The target is the enamine deaminase RidA from Acetobacter.

Target sequence: MTMVCEQERDGISLRRVRGFDRHADHFPPRMSEQLRLAFSAGRAALAARGASMTDVVRVIYRVKDTEGLPHCAPFLYGAFGERQPISTLLVVPEFERPDVEIEIDLIARLPERTAPL

Starting minibinder: MIRITAEIKEGKVTIPIVAEFDEEKKLVGVNYDIKVKGKLSKEELEELLKKLLEFRRDFYRKNSKFFKEKGVKEYQVDWQFTYQ

Co-folded model of the target and the binder:
Amino acid sequence: MTMVCEQERDGISLRRVRGFDRHADHFPPRMSEQLRLAFSAGRAALAARGASMTDVVRVIYRVKDTEGLPHCAPFLYGAFGERQPISTLLVVPEFERPDVEIEIDLIARLPERTAPL
Amino acid sequence: MIRITAEIKEGKVTIPIVAEFDEEKKLVGVNYDIKVKGKLSKEELEELLKKLLEFRRDFYRKNSKFFKEKGVKEYQVDWQFTYQ
């Protein structure tokens, strides 16, 4: 998949995160399953860089329509728990691949390490 | 310039809403400022999302002809949570 990772001094941006099912070799037809897999991919990419989903301060969701979004609530909760990050939803006319239903960006901030007072 | 404010108040959740059309960007946006007393369960989050999308759907439906005539290029939803 075409995920783009950009790392800066105090932050990590994961862009174009998508929910491809490598075991089934396809994008699942349901938006909620794609989101679950996208969060899994994002979590792994953050972990590889010393971060976790709790470092995520903003999420951008891109969808073709909003009909499936309420079904995504369990996975939003699973990813971020009781405290959701700042979120933006963009409704786009289409993706370059018609089987993509949702694409996300995850913006994480790393805590500044400071000397003890 | 279209700018509508509303508020959803239900149980431990209060949601000031701003819905507007940005003429320069040709963007229709809805912002939800979700204020929660306590914590949200998984089921409460699902119900909340349904209510927010229902509001958005009604807003877009009621204004769809106007937005089409104005050449809307993008629809955006923002939400942020404040826990008390």

All structures and binding outcomes here come from prediction rather than measurement.

Trial 1 applies S41T, K42F, L49E and W79F to the starting design, the first incumbent, and predicted binding is far weaker. In the incumbent, binder Leu49 rests on target Ala73, while binder Trp79 packs against and hydrogen-bonds to target Ser87. The variant cannot be placed reliably on the target. Burying a charge at position 49 is a plausible cost, but no edit is tested alone.

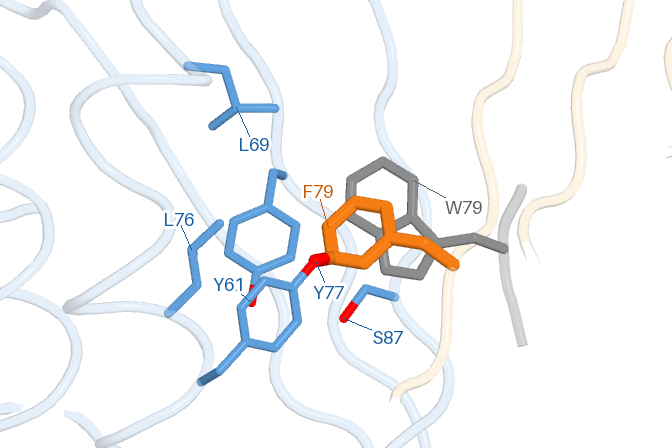
The W79F edit, with the old side chain in gray, the new one in orange, and target residues including Tyr61, Leu69 and Ser87 in blue. Only one of the repeated predictions is pictured each time, with dashes for its possible hydrogen bonds; a bond that most other predictions lack is treated as absent in the text.

Trial 2 makes K42L, K50V and E74S, and according to the prediction the variant binds about as well as the incumbent, which stays. Binder Leu42 keeps target Tyr77 and trades Pro74 for Ala73, while binder Val50 covers target Pro70 as the lysine did. Binder Ser74 gives up a faint contact with target Leu90. Neither lysine's charge appears essential.

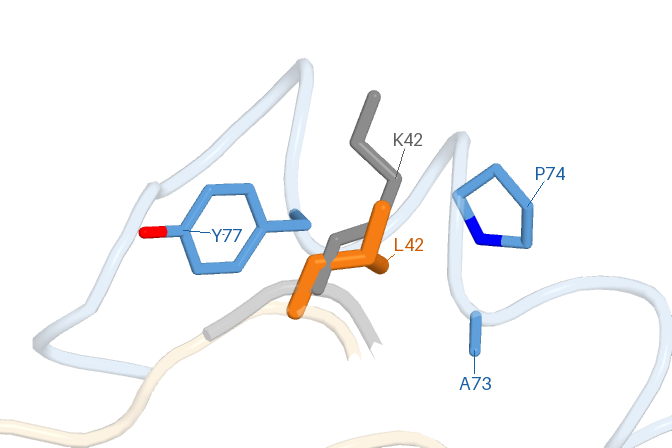
The K42L edit with target Ala73, Pro74 and Tyr77.

In trial 3, the combination of L49R, E74K and D78A is predicted to hinder binding severely. No dependable complex emerges, so only the old contacts offer clues. Alanine cannot supply the side-chain hydrogen bond from binder Asp78 to target Thr88, and arginine puts a charge where binder Leu49 met the methyl group of target Ala73.

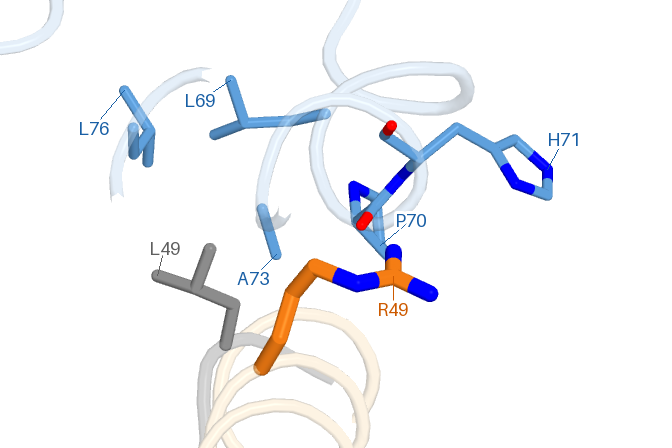
The L49R edit, laid onto the incumbent's pose, with target Leu69, Pro70, Ala73 and Leu76.

Trial 4 introduces L49K, F55N, W79F and F81P, and this form performs far worse than the incumbent in the prediction. Its placement is too uncertain to read. The edits replace the binder side chains that meet target Ala73, Ser87 and Gln84, along with binder Phe55, which has no lasting contact. Proline lacks a backbone amide hydrogen, so it may also disrupt the binder's fourth strand.

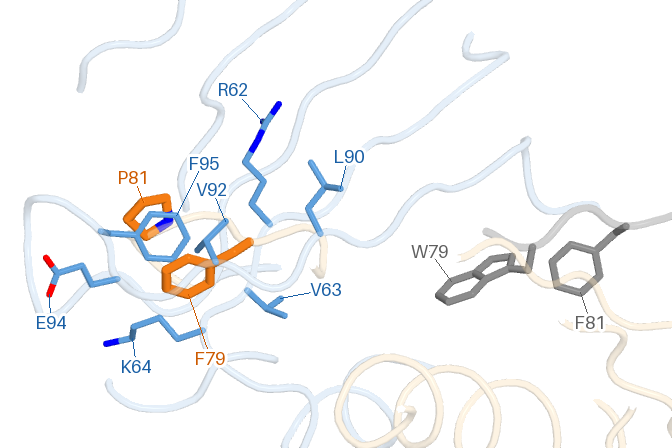
The W79F and F81P edits, laid onto the incumbent's pose, with target residues including Arg62, Leu90 and Phe95.

In trial 5, predicted binding after K39Y, L40Y and F81T is much weaker. Binder Lys39 forms a salt bridge with target Glu82, which tyrosine cannot reproduce, and threonine offers target Gln84 less surface than binder Phe81 does. Either loss could matter, although the variant yields no trustworthy pose in which to check.

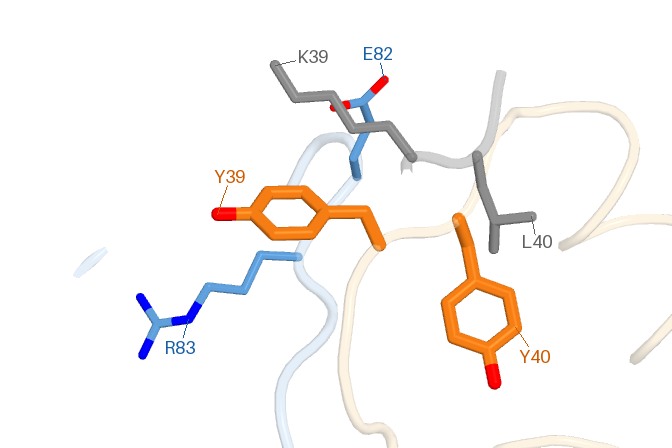
The L40Y and K39Y edits with target Glu82 and Arg83.

Trial 6 combines L40V, L53P, Y75W and D78P, and the variant is predicted to bind worse than the incumbent. The binder shifts, and its Val40 gains a backbone hydrogen bond to target Glu82. However, binder Pro78 loses target Thr88, and binder Val77 loses its backbone bond to target Leu89. Prolines within both the contacting helix and the contacting strand probably distort them.

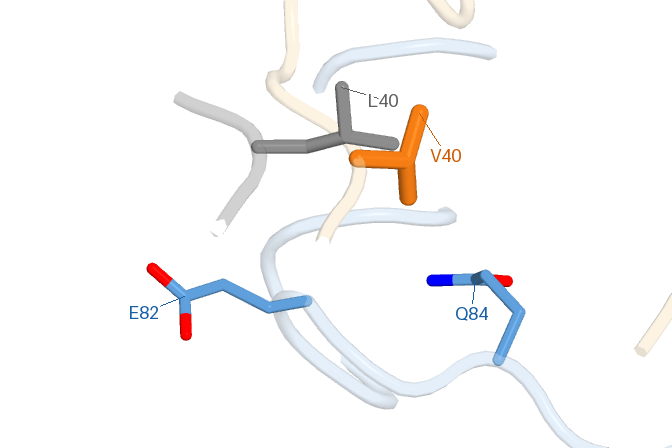
The L40V edit with target Glu82 and Gln84.

Trial 7 brings L49I, E74F and Y83E, which together hinder modelled binding. Binder Ile49 reaches target Leu69 and Pro70 as well as Ala73, but binder Glu83 loses the tyrosine's hydrogen bonds to the backbone of target Glu82 and Gln84. The binder settles differently, pairing its Tyr32 and Ile34 with target Leu89 and Ser87. New contacts in a shifted pose need not repay those lost.

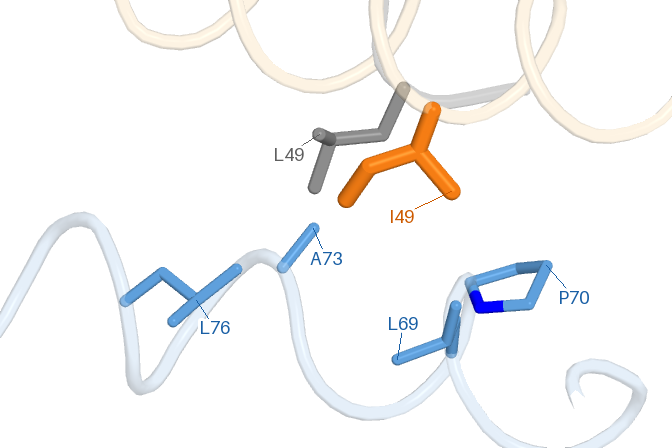
The L49I edit with target Leu69, Pro70, Ala73 and Leu76.

In trial 8, the form carrying K42E, D78I, W79M and F81Y is predicted to perform better than the incumbent, and all four edits are carried forward. Binder Met79 keeps the backbone bond to target Ser87, although the tryptophan's additional hydrogen bond disappears, as does the bond from binder position 78 to target Thr88. Binder Glu42 and Tyr81 keep their predecessors' partners.

The gains lie along the binder's helix, where Leu45 now meets target Ala73, and Glu46 and Leu49 meet target Pro70. Replacing a rigid indole with flexible methionine may let the helix sit closer, but the credit belongs to the group.

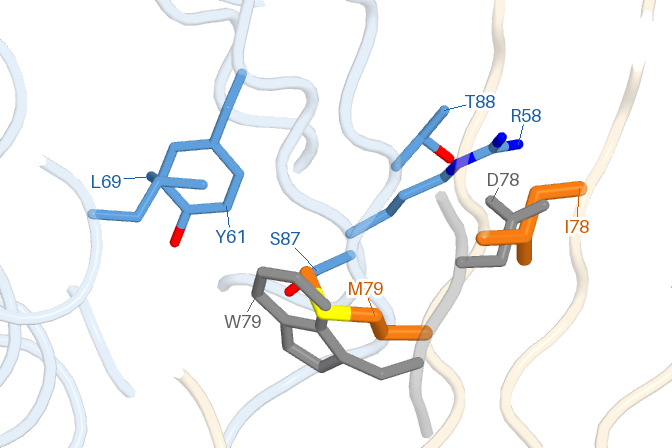
The W79M and D78I edits with target Arg58, Tyr61, Leu69, Ser87 and Thr88.

Trial 9 makes K39E, E42K and Y81I in the new incumbent, and computed binding is far weaker. Binder Glu39 places a negative charge beside target Glu82, turning a salt bridge into a likely repulsion. Binder Lys42 loses target Pro74, and binder Ile81 leaves target Gln84. The strand pairing also suffers, as binder Val77 and Met79 lose their backbone bonds to target Leu89 and Ser87.

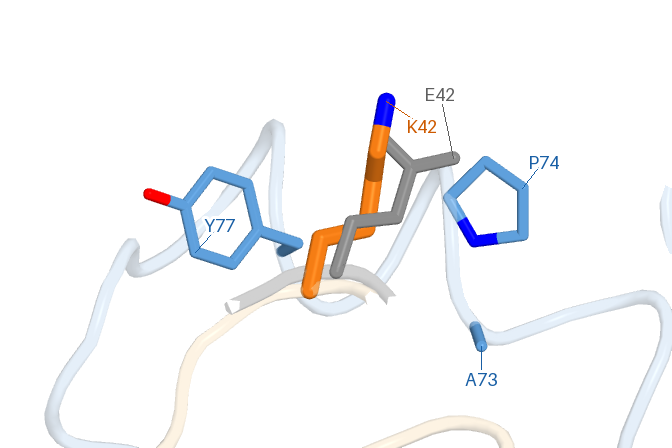
The E42K edit with target Ala73, Pro74 and Tyr77.

Trial 10 tests E42Q, L45W and Y83F, and according to the prediction the variant binds far worse than the incumbent. Despite its size, binder Trp45 keeps only target Ala73 and Tyr77, losing Leu76 and Gln84. Binder Phe83, lacking the hydroxyl, makes no hydrogen bond to the target's Gln84 backbone, and binder Gln42 loses target Tyr77. The site around position 45 may fit leucine better than a broad ring.

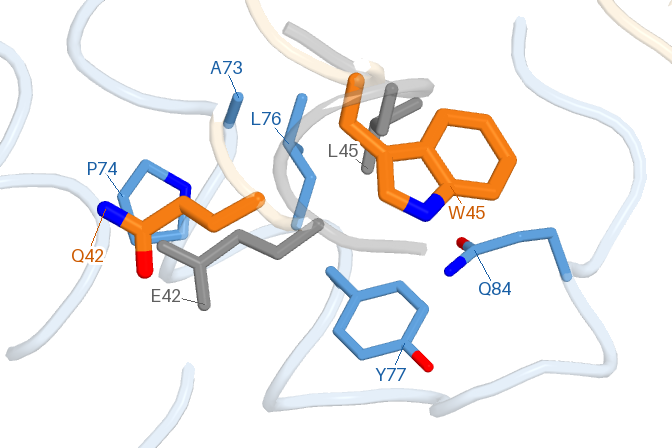
The L45W and E42Q edits with target Ala73, Pro74, Leu76, Tyr77 and Gln84.

In trial 11, P16N, Q80N and Y81F together help predicted binding, and the variant becomes the incumbent. Binder Asn80 hydrogen-bonds to target Thr88, whereas the glutamine lay against target Ile86. Binder Phe81 leaves target Gln84 to pair its backbone with target Ser87. The strand pairing has slid by two residues, so binder Met79 now partners target Leu89 and binder Val77 partners target Val91.

Side chains alternate faces along a strand, so such a slide keeps each on its original face. Phe81 was present in the starting design without this register and is unlikely to explain it alone. Binder Asn16 has no persistent target contact, leaving its role unclear.

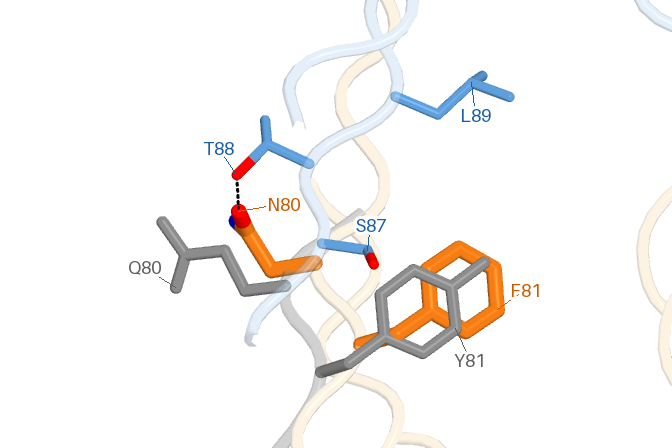
The Y81F and Q80N edits with target Ser87, Thr88 and Leu89, the old binder laid onto the new pose.

In trial 12, binding after L53Y, V77R, N80T and Y83V is predicted to be far weaker. Binder Arg77 keeps the backbone bond to target Val91 but loses valine's nonpolar packing there, and binder Thr80 loses the hydrogen bond to target Thr88. On the binder's helix, Tyr53 gives up target Pro70, and Arg57 loses its salt bridge to target Glu67. Backbone pairing alone seems insufficient.

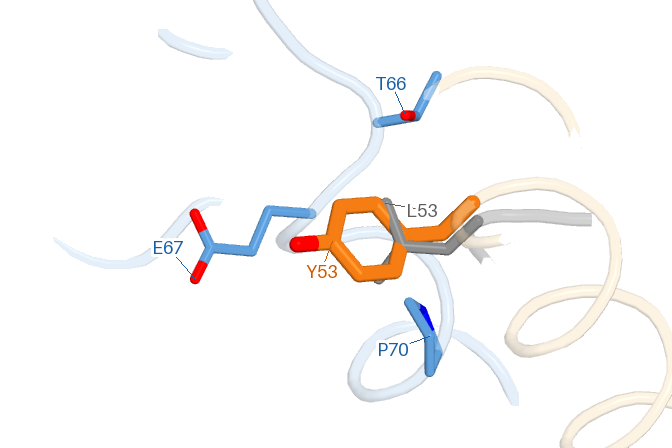
The L53Y edit with target Thr66, Glu67 and Pro70.

Trial 13 introduces K39L, S41Y, I78R and F81K, and the modelled variant binds much worse than the incumbent. Binder Leu39 cannot form the salt bridge to target Glu82, while binder Arg78 and Lys81 lose target Leu90 and Ser87, respectively. The binder moves, and its backbone bonds to target Leu89 and Val91 break. Long, charged side chains probably suit this stretch of strand poorly.

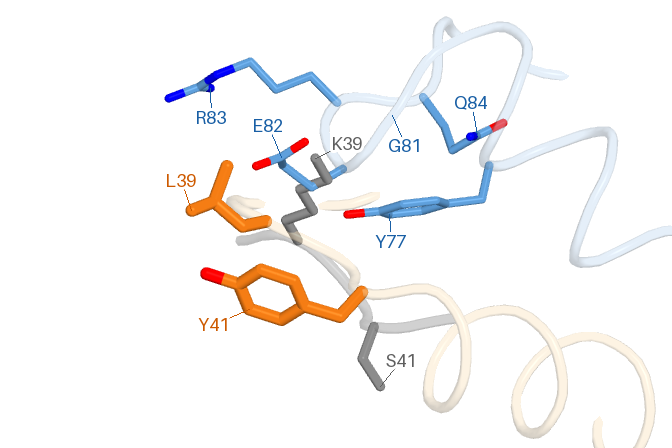
The K39L and S41Y edits with target residues including Tyr77, Glu82 and Arg83.

In trial 14, the set S41T, E42K and R56F is expected to hinder binding. Binder Phe56 reaches target Leu89 and Val91 but sacrifices arginine's hydrogen bond to target Thr66, and binder Lys42 loses target Pro74. As the pose changes, binder Glu46 leaves target Ala73 and binder Leu49 leaves target Leu69. The added nonpolar contact may come at the expense of the helix's seating.

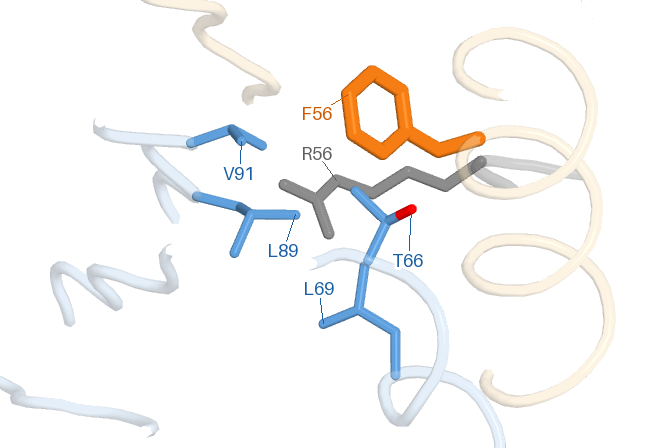
The R56F edit with target Thr66, Leu69, Leu89 and Val91, the old binder laid onto the new pose.

Trial 15 makes E42V, R57N, I78V and N80T, and this form is computed to perform worse than the incumbent. Binder Val78 still meets target Leu90, and binder Val42 exchanges target Tyr77 for Ala73. The likelier costs are polar: short, neutral binder Asn57 loses the salt bridge to target Glu67, and binder Thr80 fails to reproduce asparagine's hydrogen bond to target Thr88.

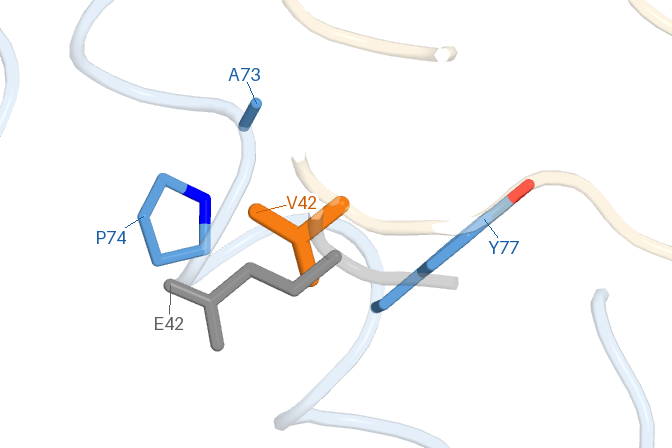
The E42V edit with target Ala73, Pro74 and Tyr77.

In trial 16, predicted binding after S41E, L45F, I78F and Y83M is far weaker. The edited positions keep their partners, and binder Phe78 even adds target Thr88, so their contacts do not explain the result. Elsewhere, binder Leu49 loses target Leu69 and Pro70, which suggests that the larger rings may displace the helix.

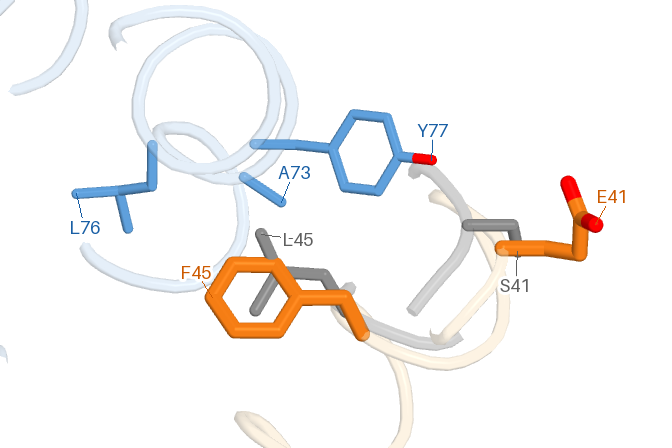
The L45F and S41E edits with target Ala73, Leu76 and Tyr77.

Trial 17 combines K39R, E42F, L45Y and N80S, and the prediction has the variant binding far worse than the incumbent. Binder Arg39 retains the positive charge yet loses the salt bridge to target Glu82. Binder Tyr45 only grazes target Ala73 and Leu76, where leucine packed, and binder Ser80 loses the bond to target Thr88. Reach and shape appear to matter alongside chemical class.

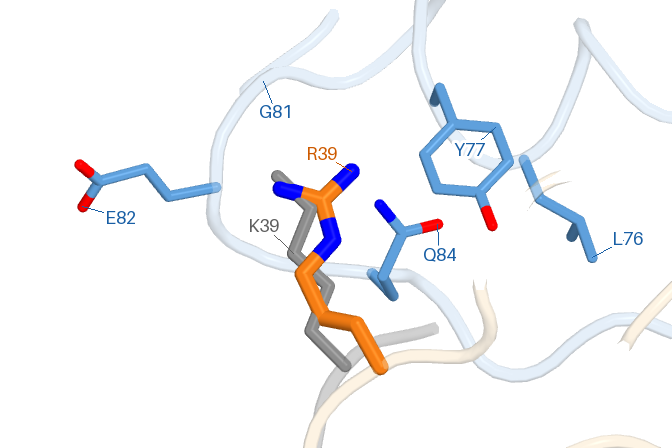
The K39R edit with target residues including Tyr77, Glu82 and Gln84.

In trial 18, L45T, L53H, V77F and I78Y greatly hinder predicted binding. Binder Thr45 and His53 make only glancing contacts, whereas the leucines covered target Ala73, Leu76 and Tyr77, and target Thr66, Glu67 and Pro70, respectively. These more polar replacements probably fit the surface poorly. Binder Phe77 still touches target Val91 but loses the backbone bond.

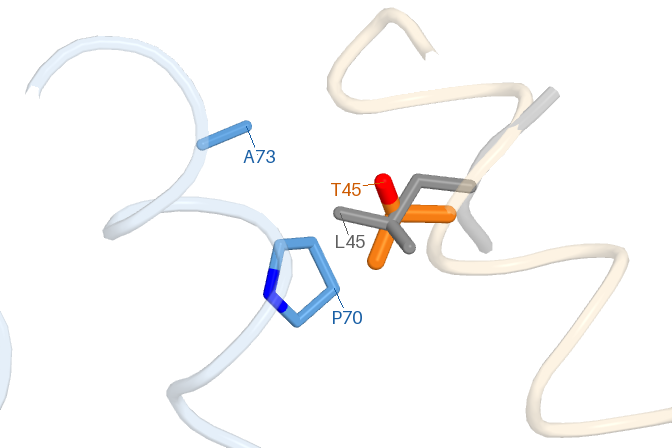
The L45T edit with target Pro70 and Ala73, the old binder laid onto the new pose.

Trial 19 tests E42K, R56F and I78D, and this form is predicted to perform far worse than the incumbent. Binder Lys42 and Phe56 behave as in trial 14, again in a shifted pose, while binder Asp78 trades packing against target Leu90 for a hydrogen bond to target Thr88. The steeper decline suggests that position 78 now prefers a nonpolar side chain, although the two variants also differ at position 41.

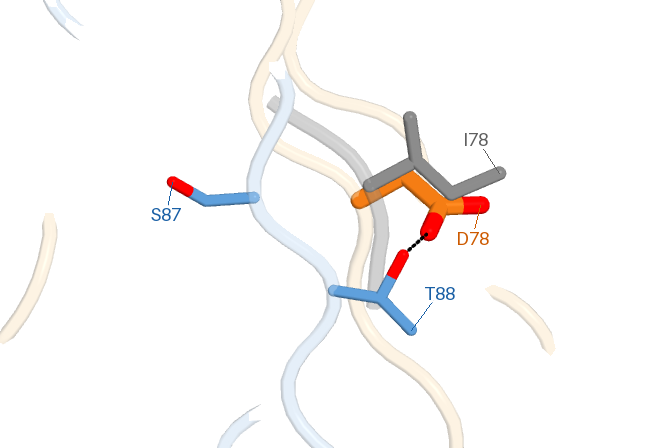
The I78D edit with target Ser87 and Thr88, the old binder laid onto the new pose.

The best design is the incumbent from trial 11, which differs from the start by P16N, K42E, D78I, W79M and Q80N. It is predicted to bind far better than the starting design, with a confidently modelled interface.

Final sequence: MIRITAEIKEGKVTINIVAEFDEEKKLVGVNYDIKVKGKLSEEELEELLKKLLEFRRDFYRKNSKFFKEKGVKEYQVIMNFTYQ

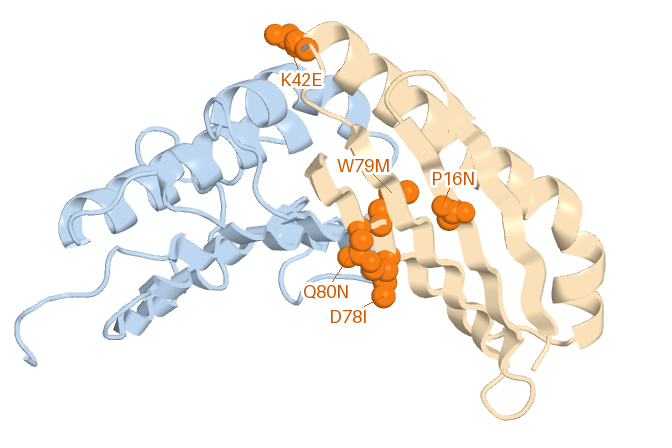
The final complex, with the target in pale blue, the binder in pale orange, and side chains that differ from the start as orange spheres.

Against this target, the predictions favor a binder that pairs a strand with the target's strand and lays a helix along the target's helix. On the binder's strand, nonpolar Val77, Met79 and Phe81 make backbone bonds and packing contacts with target Val91, Leu89 and Ser87. Between them, binder Ile78 covers target Leu90 and binder Asn80 hydrogen-bonds to target Thr88, while binder Tyr83 rests on target Gln84.

On the binder's helix, the favored pattern is leucine at 45, 49 and 53, spanning the target surface from Thr66 to Tyr77, with binder Glu42 against target Pro74 and Tyr77. Polar contacts flank this patch: binder Lys39 and Arg57 pair with target Glu82 and Glu67, and binder Arg56 bonds to target Thr66.

The predictions disfavor binders with aromatic rings or threonine at 45, charge at 49, an acid at 39, charged replacements at 77, 78 or 81 in the final register, or prolines in the contacting helix and strand. Because every trial changes several residues, each of these preferences is an inference from groups of edits.